Researcher: The target is bacilliredoxin STH2395 from Symbiobacterium thermophilum: MDLHMFVPDFQAMREELTRLGFEELRTAEEVQEKLPTAKGVTLLAINSMCGCAGGIARPAAALALRQVKPDHLMTVFAGQDKEATAAARALFPQYPPSSPSFAVLKDGQAVAMIPRSQIEGSDPQTVAQRIVEAVQAARG

The starting antibody Fv, numbered sequentially along each chain, is: VH: QVQLQESGPGLVKPSETLSLTCTVSGFILKYQSWHWVRQAPGKGLEWLGVIYVSGYTHYNTPFTSRLTISVDTSKNQFSLKLSSVTAADTAVYYCARNGGGGLDHWGQGTLVTVSS VL: EIVLTQSPDFQSVTPKEKVTITCRASQSVEQSLHWYQQKPDQSPKLLIKHADELESGIPSRFSGSGSGTDFTLTINSLEAEDAATYYCQQNFGRTLTFGQGTKLEIK

A model of the two together, with the target as the first chain:
């Protein structure tokens, strides 16, 4: 039996973020209840199955969290949890759909976005610094 | 100005390991992802895999047991090893860069023939 | 695996005409869809990135559109040098995939 042909499923990708303390929002209702009502600074990770999510975005989140402590950590998985992802994106309609990405919200209002175009072709340390700067700026 | 050039043997015997190197000039490898793509004669493009400078790799499913991609940032090179080759692995092999979108820079390609 | 299906596989076209090539993805790729031109015995060349962004140095007669699953490459006023095979490619998923290609020939 050749188990390497059945590489880890999307659960492993979800766990890369939940192990860091991200709360996974899997339904539109969960998003609507928790994301716009969170007081303080929220870091929202829009997770993805793509290579740049694994090679850059999720490692960058880990590095950023060594330096900053947002009040809330939340995540939705683009492509897998489509209704939850759409509900989250409705809170920042000024930004085109992008995954992987990070949004920073202050009291439920999006104040920064780090889109795929700033992740793809970059490195984890550079993206982590962008997250740190956005979270710090949101605190004021 | 990024330039990529594939190098390695053009003839490999069945069951042996195909080994290619892509030399990158005019730019540091540090901020992009680096890909191998091949094209069998008369056929379409087939993506093999990617390496990021972070060391993260991902390989196309049929190749996960046979393919290794590695990078040597001190030499501005990344390499491909494909083990246990057969005639089905005869193709033009390209290295390519993703600089923030699609594959925006490609090597010239090198034909590798798998034959006794 | 995200499968990309191009249409048509082959088209014989007259210079100066408008050419449209389509690419359909088996699931949404958002705008992570790119177009390439490959002339005989040459490496592929990126034309359009992120569905609709023209790559630097590419003539303005090329354009792209679409999002999600349905994408189009358009060549306004075809030139003889545009005879080539065209591929779409996605990098939304774990595995990058290409369409099967569309070969354009000049009548």
């Amino acid at each position: 039996m050749d188990l390497h042909m059945f590489v880890p499923d999307f659960q492993a990708m979800r766990e890369e973020l939940t192990r860091l303390g991200f709360e996974e929002l899997r339904t539109a209702e969960e998003v609507q209840e928790k994301l716009p009502t969170a007081k303080g600074v929220t870091l929202l990770a829009i997770n993805s199955m793509c290579g740049c999510a694994g090679g850059i975005a999720r490692p960058a989140a880990a590095l950023a969290l060594r330096q900053v402590k947002p009040d809330h950590l939340m995540t939705v998985f683009a492509g897998q949890d489509k209704e939850a992802t759409a509900a989250a994106r409705a809170l920042f309609p000024q930004y085109p759909p992008s995954s992987p990405s990070f949004a920073v919200l202050k009291d439920g209002q999006a104040v920064a976005m780090i889109p795929r175009s700033q992740i793809e072709g970059s490195d984890p340390q550079t993206v982590a610094q962008r997250i740190v700067e956005a979270v710090q700026a949101a605190r004021g | 100005q990024v330039q990529l050039q594939e190098s390695g043997p053009g003839l490999v015997k069945p069951s042996e390991t195909l080994s290619l190197t892509c030399t990158v000039s005019g730019f540091i490898l540090k901020y992009q992802s680096w890909h191998w793509v091949r094209q069998a004669p008369g056929k379409g493009l087939e993506w093999l895999g990617v390496i990021y400078v972070s060391g993260y790799t991902h390989y196309n499913t049929p190749f996960t047991s046979r393919l290794t991609i590695s990078v040597d940032t001190s030499k501005n090179q990344f390499s491909l090893k494909l083990s246990s080759v057969t005639a089905a692995d005869t193709a033009v092999y390209y290295c390519a860069r993703n600089g923030g979108g699609g594959l925006d820079h490609w090597g010239q390609g090198t034909l590798v023939t798998v034959s006794s | 695996e995200i499968v990309l299906t191009q249409s048509p596989d082959f088209q014989s076209v007259t210079p100066k005409e408008k050419v449209t090539i389509t690419c359909r993805a088996s699931q949404s790729v958002e705008q992570s869809l790119h177009w390439y031109q490959q002339k005989p015995d040459q490496s592929p060349k990126l034309l359009i990135k992120h569905a609709d962004e023209l790559e630097s140095g590419i003539p303005s007669r090329f354009s792209g559109s679409g999002s999600g699953t349905d994408f189009t490459l358009t060549i306004n006023s075809l030139e003889a040098e545009d005879a080539a095979t065209y591929y779409c490619q996605q990098n939304f998923g774990r595995t990058l995939t290409f369409g099967q290609g569309t070969k354009l020939e000049i009548k």

Modeller: Every structure and shift in binding described here is predicted, not measured.

Researcher: The first design is heavy Y31F+N98L. Heavy Tyr31 rests against target Asp123, and heavy Asn98 hydrogen-bonds to target Glu120. Is it worth making?

Modeller: Probably not; binding is predicted to fall sharply. No reliable bound arrangement emerges. Leucine cannot replace asparagine's side-chain hydrogen bond, which may matter, but the two changes cannot be separated.

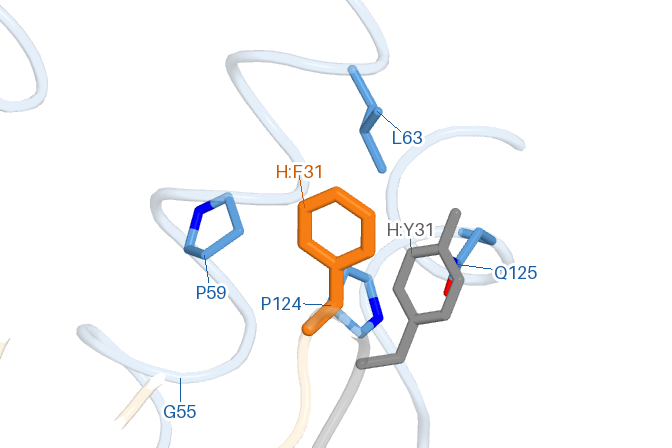
Heavy Y31F, old binder overlaid on the new pose, with the old side chain gray, the new orange, and target Gly55, Pro59, Leu63, Pro124 and Gln125 blue. Here and below, any dashes link polar atoms that lie close in one sampled model; the discussion ignores those that don't recur across predictions.

Researcher: Next is heavy W34Y + light E30S. Heavy Trp34 has no stable target contact, while light Glu30 forms a salt bridge with target Arg89 and hydrogen bonds with target Ser99. Is this a better binder than the incumbent?

Modeller: No, it is predicted to be much poorer, and its placement is uncertain. Serine is probably too short to keep those bonds and lacks the charge, though replacing the tryptophan could also disturb the antibody itself.

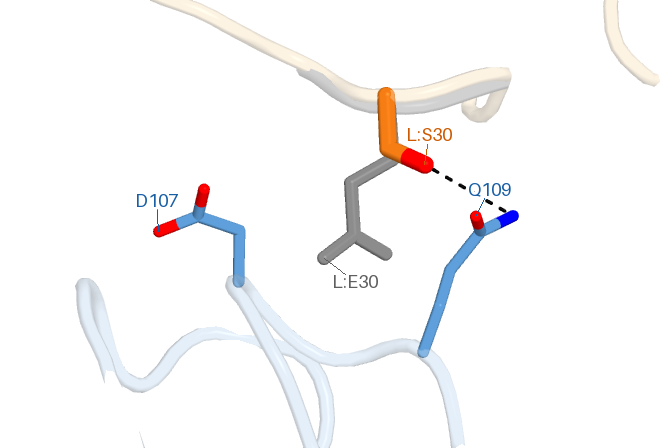
Light E30S, old binder overlaid on the new pose, with target Asp107 and Gln109.

Researcher: Light Asn91 hydrogen-bonds to target Arg116 and Glu120. Tell me whether light N91E gains or loses affinity.

Modeller: It loses a great deal of predicted affinity, with no trustworthy pose. A neutral amide can serve both oppositely charged partners, whereas glutamate likely repels target Glu120.

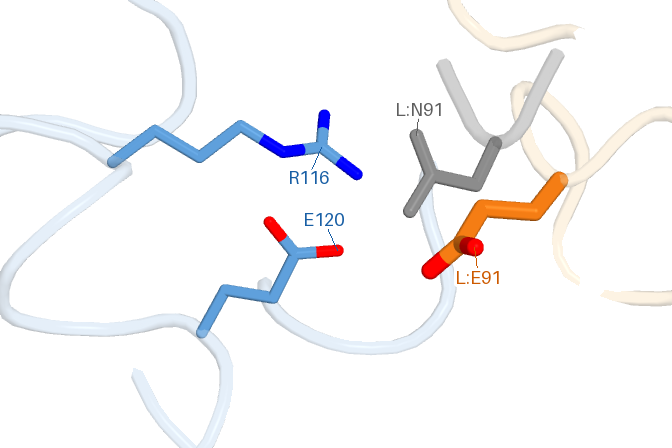
Light N91E with target Arg116 and Glu120.

Researcher: Consider light E30S+S32A+F92Y. Light Glu30 holds target Arg89 and Ser99, light Ser32 hydrogen-bonds to target Arg116, and light Phe92 grazes target Met49, Gly79 and others. Worth it?

Modeller: Probably not; a large fall in binding is predicted, and the complex is poorly defined. Removing two hydrogen-bonding groups is a plausible cause, although no single change can be blamed.

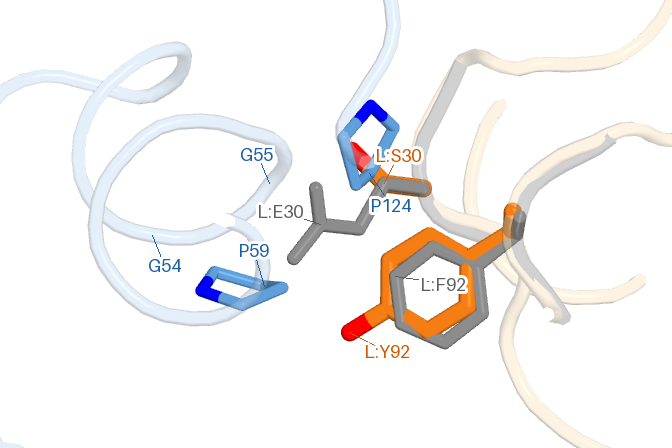
Light F92Y and E30S, old binder overlaid on the new pose, with target Gly54, Gly55, Pro59 and Pro124.

Researcher: Does heavy S54Q + light N91E make a better binder? Heavy Ser54 only brushes target Gly55, while light Asn91 links target Arg116 and Glu120.

Modeller: No, a far poorer one is predicted, again without a dependable pose. Light N91E did that alone, so this says little about heavy Gln54.

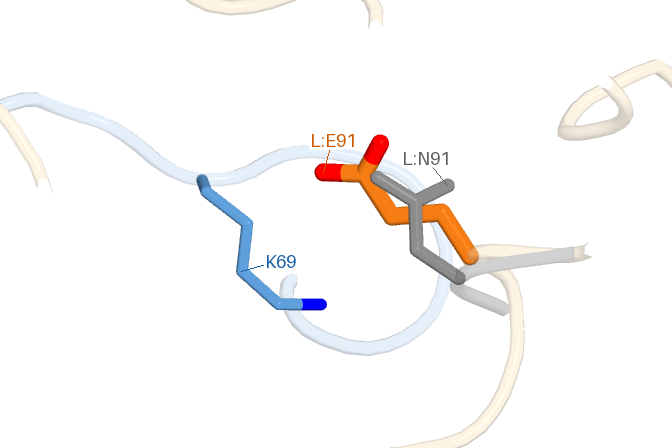
Light N91E, old binder overlaid on the new pose, with target Lys69.

Researcher: Light Gly93 makes faint contact with target Met49, Cys50 and Gly51. Does light G93L gain or lose affinity?

Modeller: It probably loses affinity, though the prediction is uncertain. The leucine settles against target Met49, and light Phe92 gains a backbone hydrogen bond with target Cys50, but light Glu30 loses its bond to the backbone of target Ser99. The added bulk may shift the interface unfavorably. The starting design remains the incumbent.

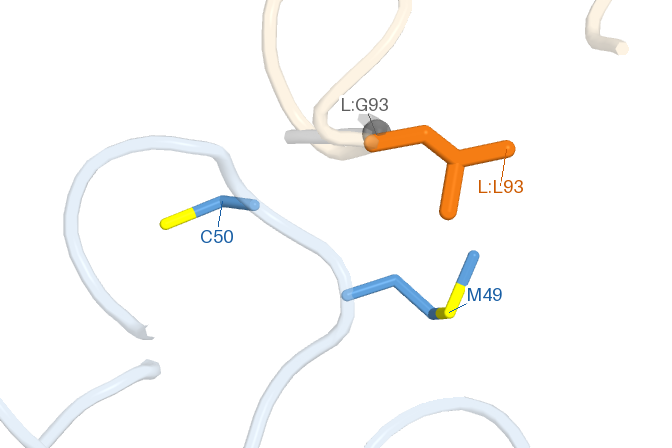
Light G93L with target Met49 and Cys50.

Researcher: Now heavy Y31R + light R94L. Heavy Tyr31 lies against target Asp123, and light Arg94 against target Met13 and Met49. Is that worthwhile?

Modeller: Probably, yes. A large gain in binding is predicted, and this becomes the incumbent. Heavy Arg31 still meets target Asp123, now with a complementary charge, and light Leu94 makes a nonpolar contact with target Pro8. Elsewhere, heavy Thr61 reaches target Phe6, light Phe92 presses against target Met49, and light His50 hydrogen-bonds to target Glu120. Either change could contribute.

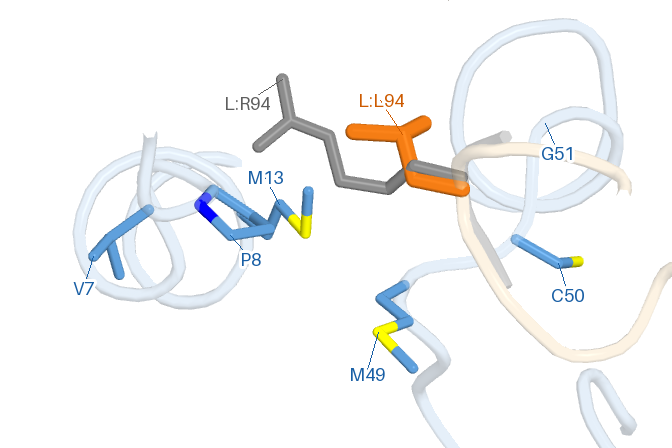
Light R94L with target Val7, Pro8, Met13, Met49, Cys50 and Gly51.

Researcher: Heavy R31Y restores tyrosine where the arginine meets target Asp123, keeping light Leu94. Is it better than the incumbent?

Modeller: No, it is a poorer binder in the prediction. Tyrosine still touches target Asp123, but the new contacts of light His50 and Phe92 disappear. This isolates a benefit from arginine, plausibly its attraction to the aspartate.

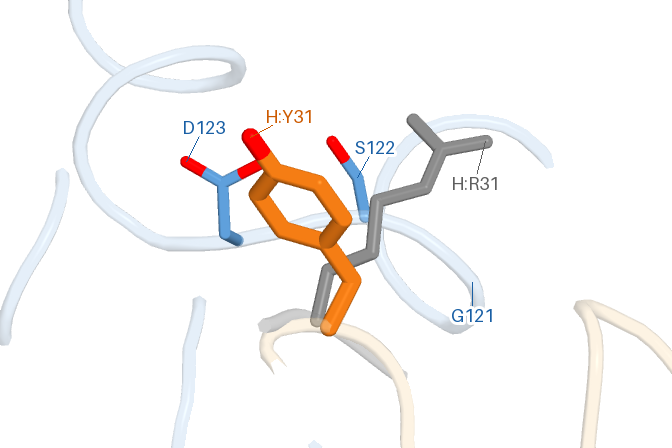
Heavy R31Y with target Gly121, Ser122 and Asp123.

Researcher: Light Glu30 now touches target Pro97, besides bonding to target Arg89 and Ser99. Does light E30S alone gain or lose affinity?

Modeller: It loses heavily in predicted affinity, and no convincing pose is found. Glutamate's reach and charge seem important here, which could also account for the earlier designs containing this change.

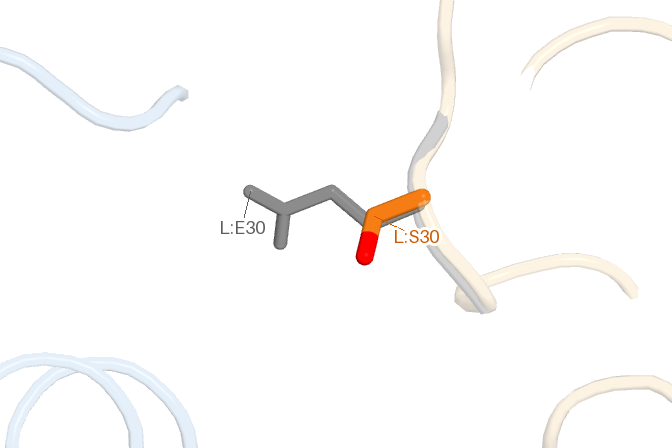
Light E30S, old binder overlaid on the new pose, with no target residues drawn.

Researcher: What about heavy Y56N + light Q27F+L94Q? Heavy Tyr56 covers target Gly51, Gly54 and Gly55, light Gln27 skims target Met49, and light Leu94 sits on target Pro8. Worth making?

Modeller: Probably not; predicted binding drops steeply. Light Phe27 gains packing with target Gly79 and Lys82, but heavy Asn56 and light Gln94 make only glancing contacts, and heavy Tyr52 loses a hydrogen bond to the backbone of target Gly51. Glycines leave backbone exposed for a flat ring to cover, so losing the tyrosine, the leucine or both likely outweighs the gains.

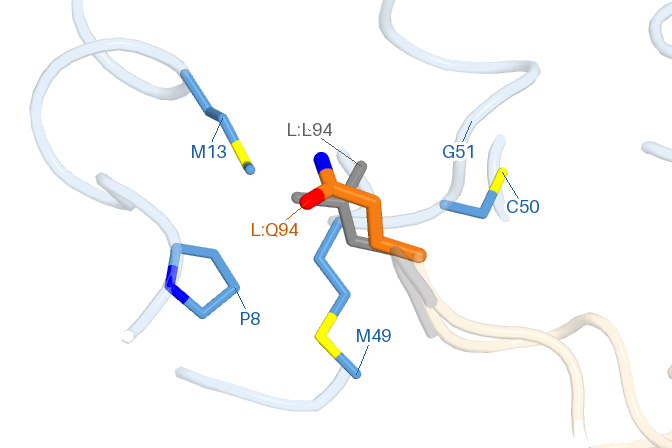
Light L94Q with target Pro8, Met13, Met49, Cys50 and Gly51.

Researcher: Heavy Gly100 just reaches target Ser117, Glu120 and Gly121. Is the heavy G100D version a better binder?

Modeller: Yes, it is predicted to be better, and it becomes the incumbent. The aspartate fits against target Ser117 and heavy Arg31 adds contact with target Ser122, although light His50 loses its bond to target Glu120. Filling spare space may help; the contacts do not explain why a negative charge is tolerated.

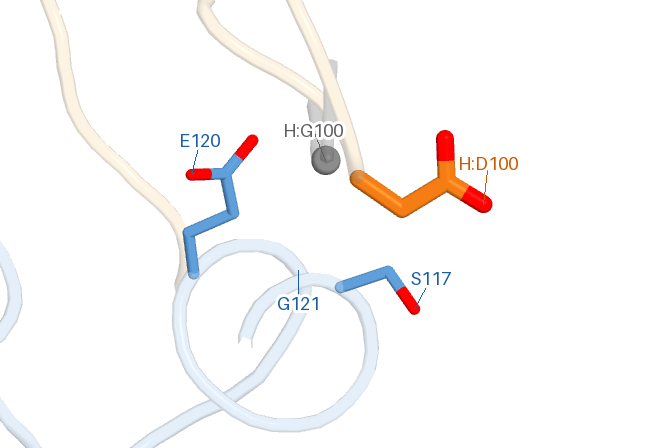
Heavy G100D with target Ser117, Glu120 and Gly121.

Researcher: With heavy Arg31 now against target Ser122 and Asp123, does heavy R31Y gain or lose affinity?

Modeller: It loses affinity, by a large predicted margin. Tyrosine keeps only the target Asp123 contact, and heavy Tyr52 loses its bond to target Gly51. Both reversals fit a preference for positive charge here.

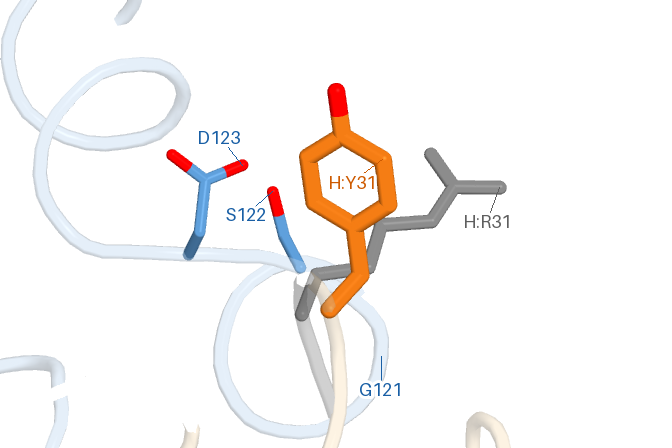
Heavy R31Y with target Gly121, Ser122 and Asp123.

Researcher: Take heavy S33A + light H50Y+L96W. Heavy Ser33 and light Leu96 have no consistent target contact, and light His50 grazes target Ser117 and Glu120. Is it worth it?

Modeller: Probably, yes. A slight gain in binding is predicted, and all three changes join the incumbent. Light Tyr50 lies against target Arg116 and Ser117 and hydrogen-bonds to target Glu120, as does the backbone of heavy Gly102. Light Trp96 brushes that glutamate, heavy Ala33 makes no lasting contact, and heavy Arg31 and Gln32 lose contacts with target Ser122. Tyrosine's longer reach may help, but its share is not isolated.

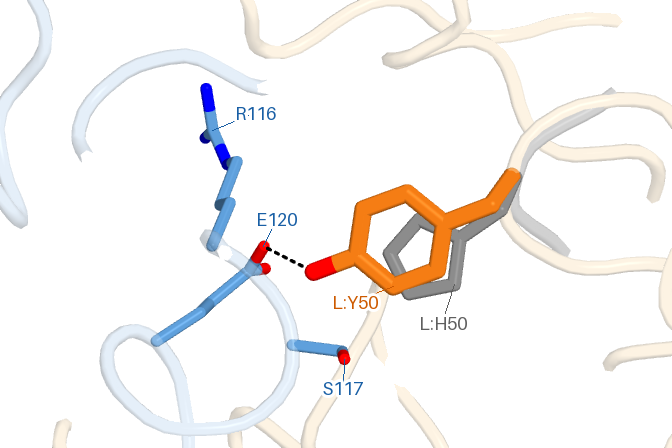
Light H50Y with target Arg116, Ser117 and Glu120.

Researcher: Light Gln31 has only marginal contact with target Pro96. Does light Q31K bind better than the incumbent?

Modeller: No, they are predicted to be on par, so the glutamine stays. Lysine finds no steady partner, and contacts elsewhere are both gained and lost. The position appears peripheral.

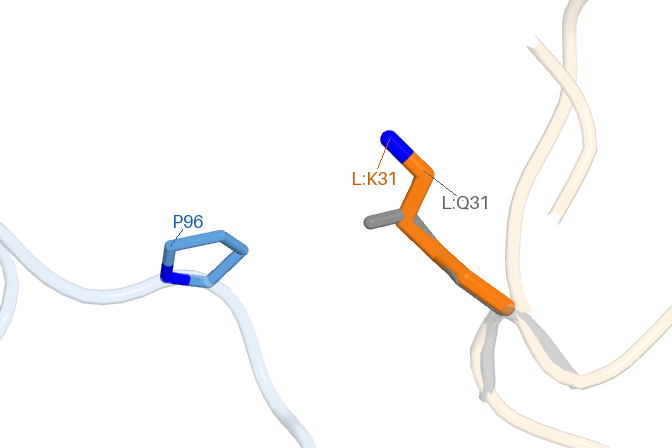
Light Q31K with target Pro96.

Researcher: Heavy Gly102 hydrogen-bonds through its backbone to target Glu120. Tell me whether heavy G102D gains or loses affinity.

Modeller: It loses affinity, and the predicted loss is large. The aspartate has no stable target contact, light Ser32 loses its bond to target Arg116, and light Tyr50 lets go of target Arg116 and Glu120. Added bulk and negative charge beside that glutamate probably disrupt the network.

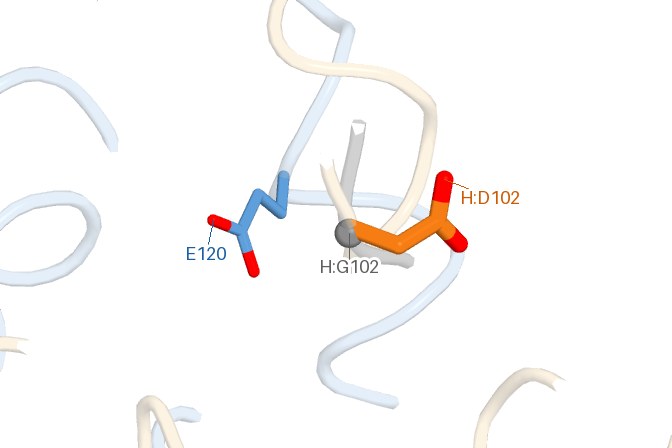
Heavy G102D with target Glu120.

Researcher: Which design is best overall?

Modeller: The one carrying heavy Y31R+S33A+G100D and light H50Y+R94L+L96W. Its interface is confidently modelled, and it is predicted to bind far better than the start. Its sequence is: VH: QVQLQESGPGLVKPSETLSLTCTVSGFILKRQAWHWVRQAPGKGLEWLGVIYVSGYTHYNTPFTSRLTISVDTSKNQFSLKLSSVTAADTAVYYCARNGDGGLDHWGQGTLVTVSS VL: EIVLTQSPDFQSVTPKEKVTITCRASQSVEQSLHWYQQKPDQSPKLLIKYADELESGIPSRFSGSGSGTDFTLTINSLEAEDAATYYCQQNFGLTWTFGQGTKLEIK

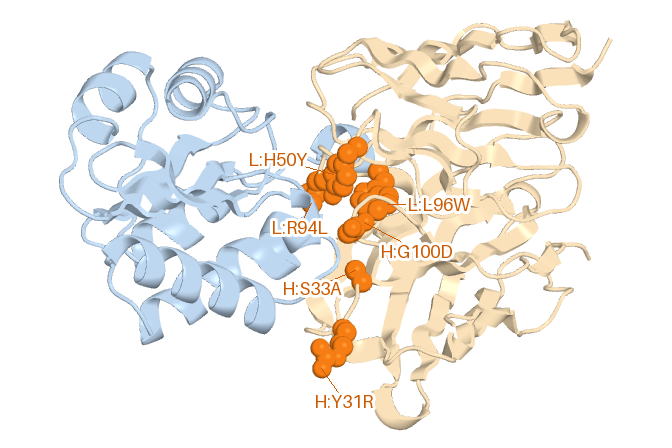
The whole final complex, target pale blue and binder pale orange, with side chains that differ from the start as orange spheres.

Researcher: What does this target want from a binder?

Modeller: The predictions favor two polar anchors. One is light Glu30, long and acidic, facing target Arg89 and Ser99. The other is a set of neutral hydrogen-bonding groups around target Arg116 and Glu120: light Ser32, Tyr50 and Asn91, heavy Asn98 and the backbone of heavy Gly102.

Aromatic rings supply modelled packing, with heavy Tyr52 and Tyr56 over the target's glycine-rich stretch from Gly51 to Ile56, and light Phe92 on target Gly79. Single changes support arginine at heavy 31, near target Asp123, and aspartate at heavy 100, near target Ser117. Leucine at light 94 looks suitable, but is supported only in combination.

The predictions argue against shortening light Glu30 to serine, placing acids at light 91 or heavy 102, returning tyrosine to heavy 31 and, less certainly, adding bulk at light 93. They favor new contacts that leave both anchors in place.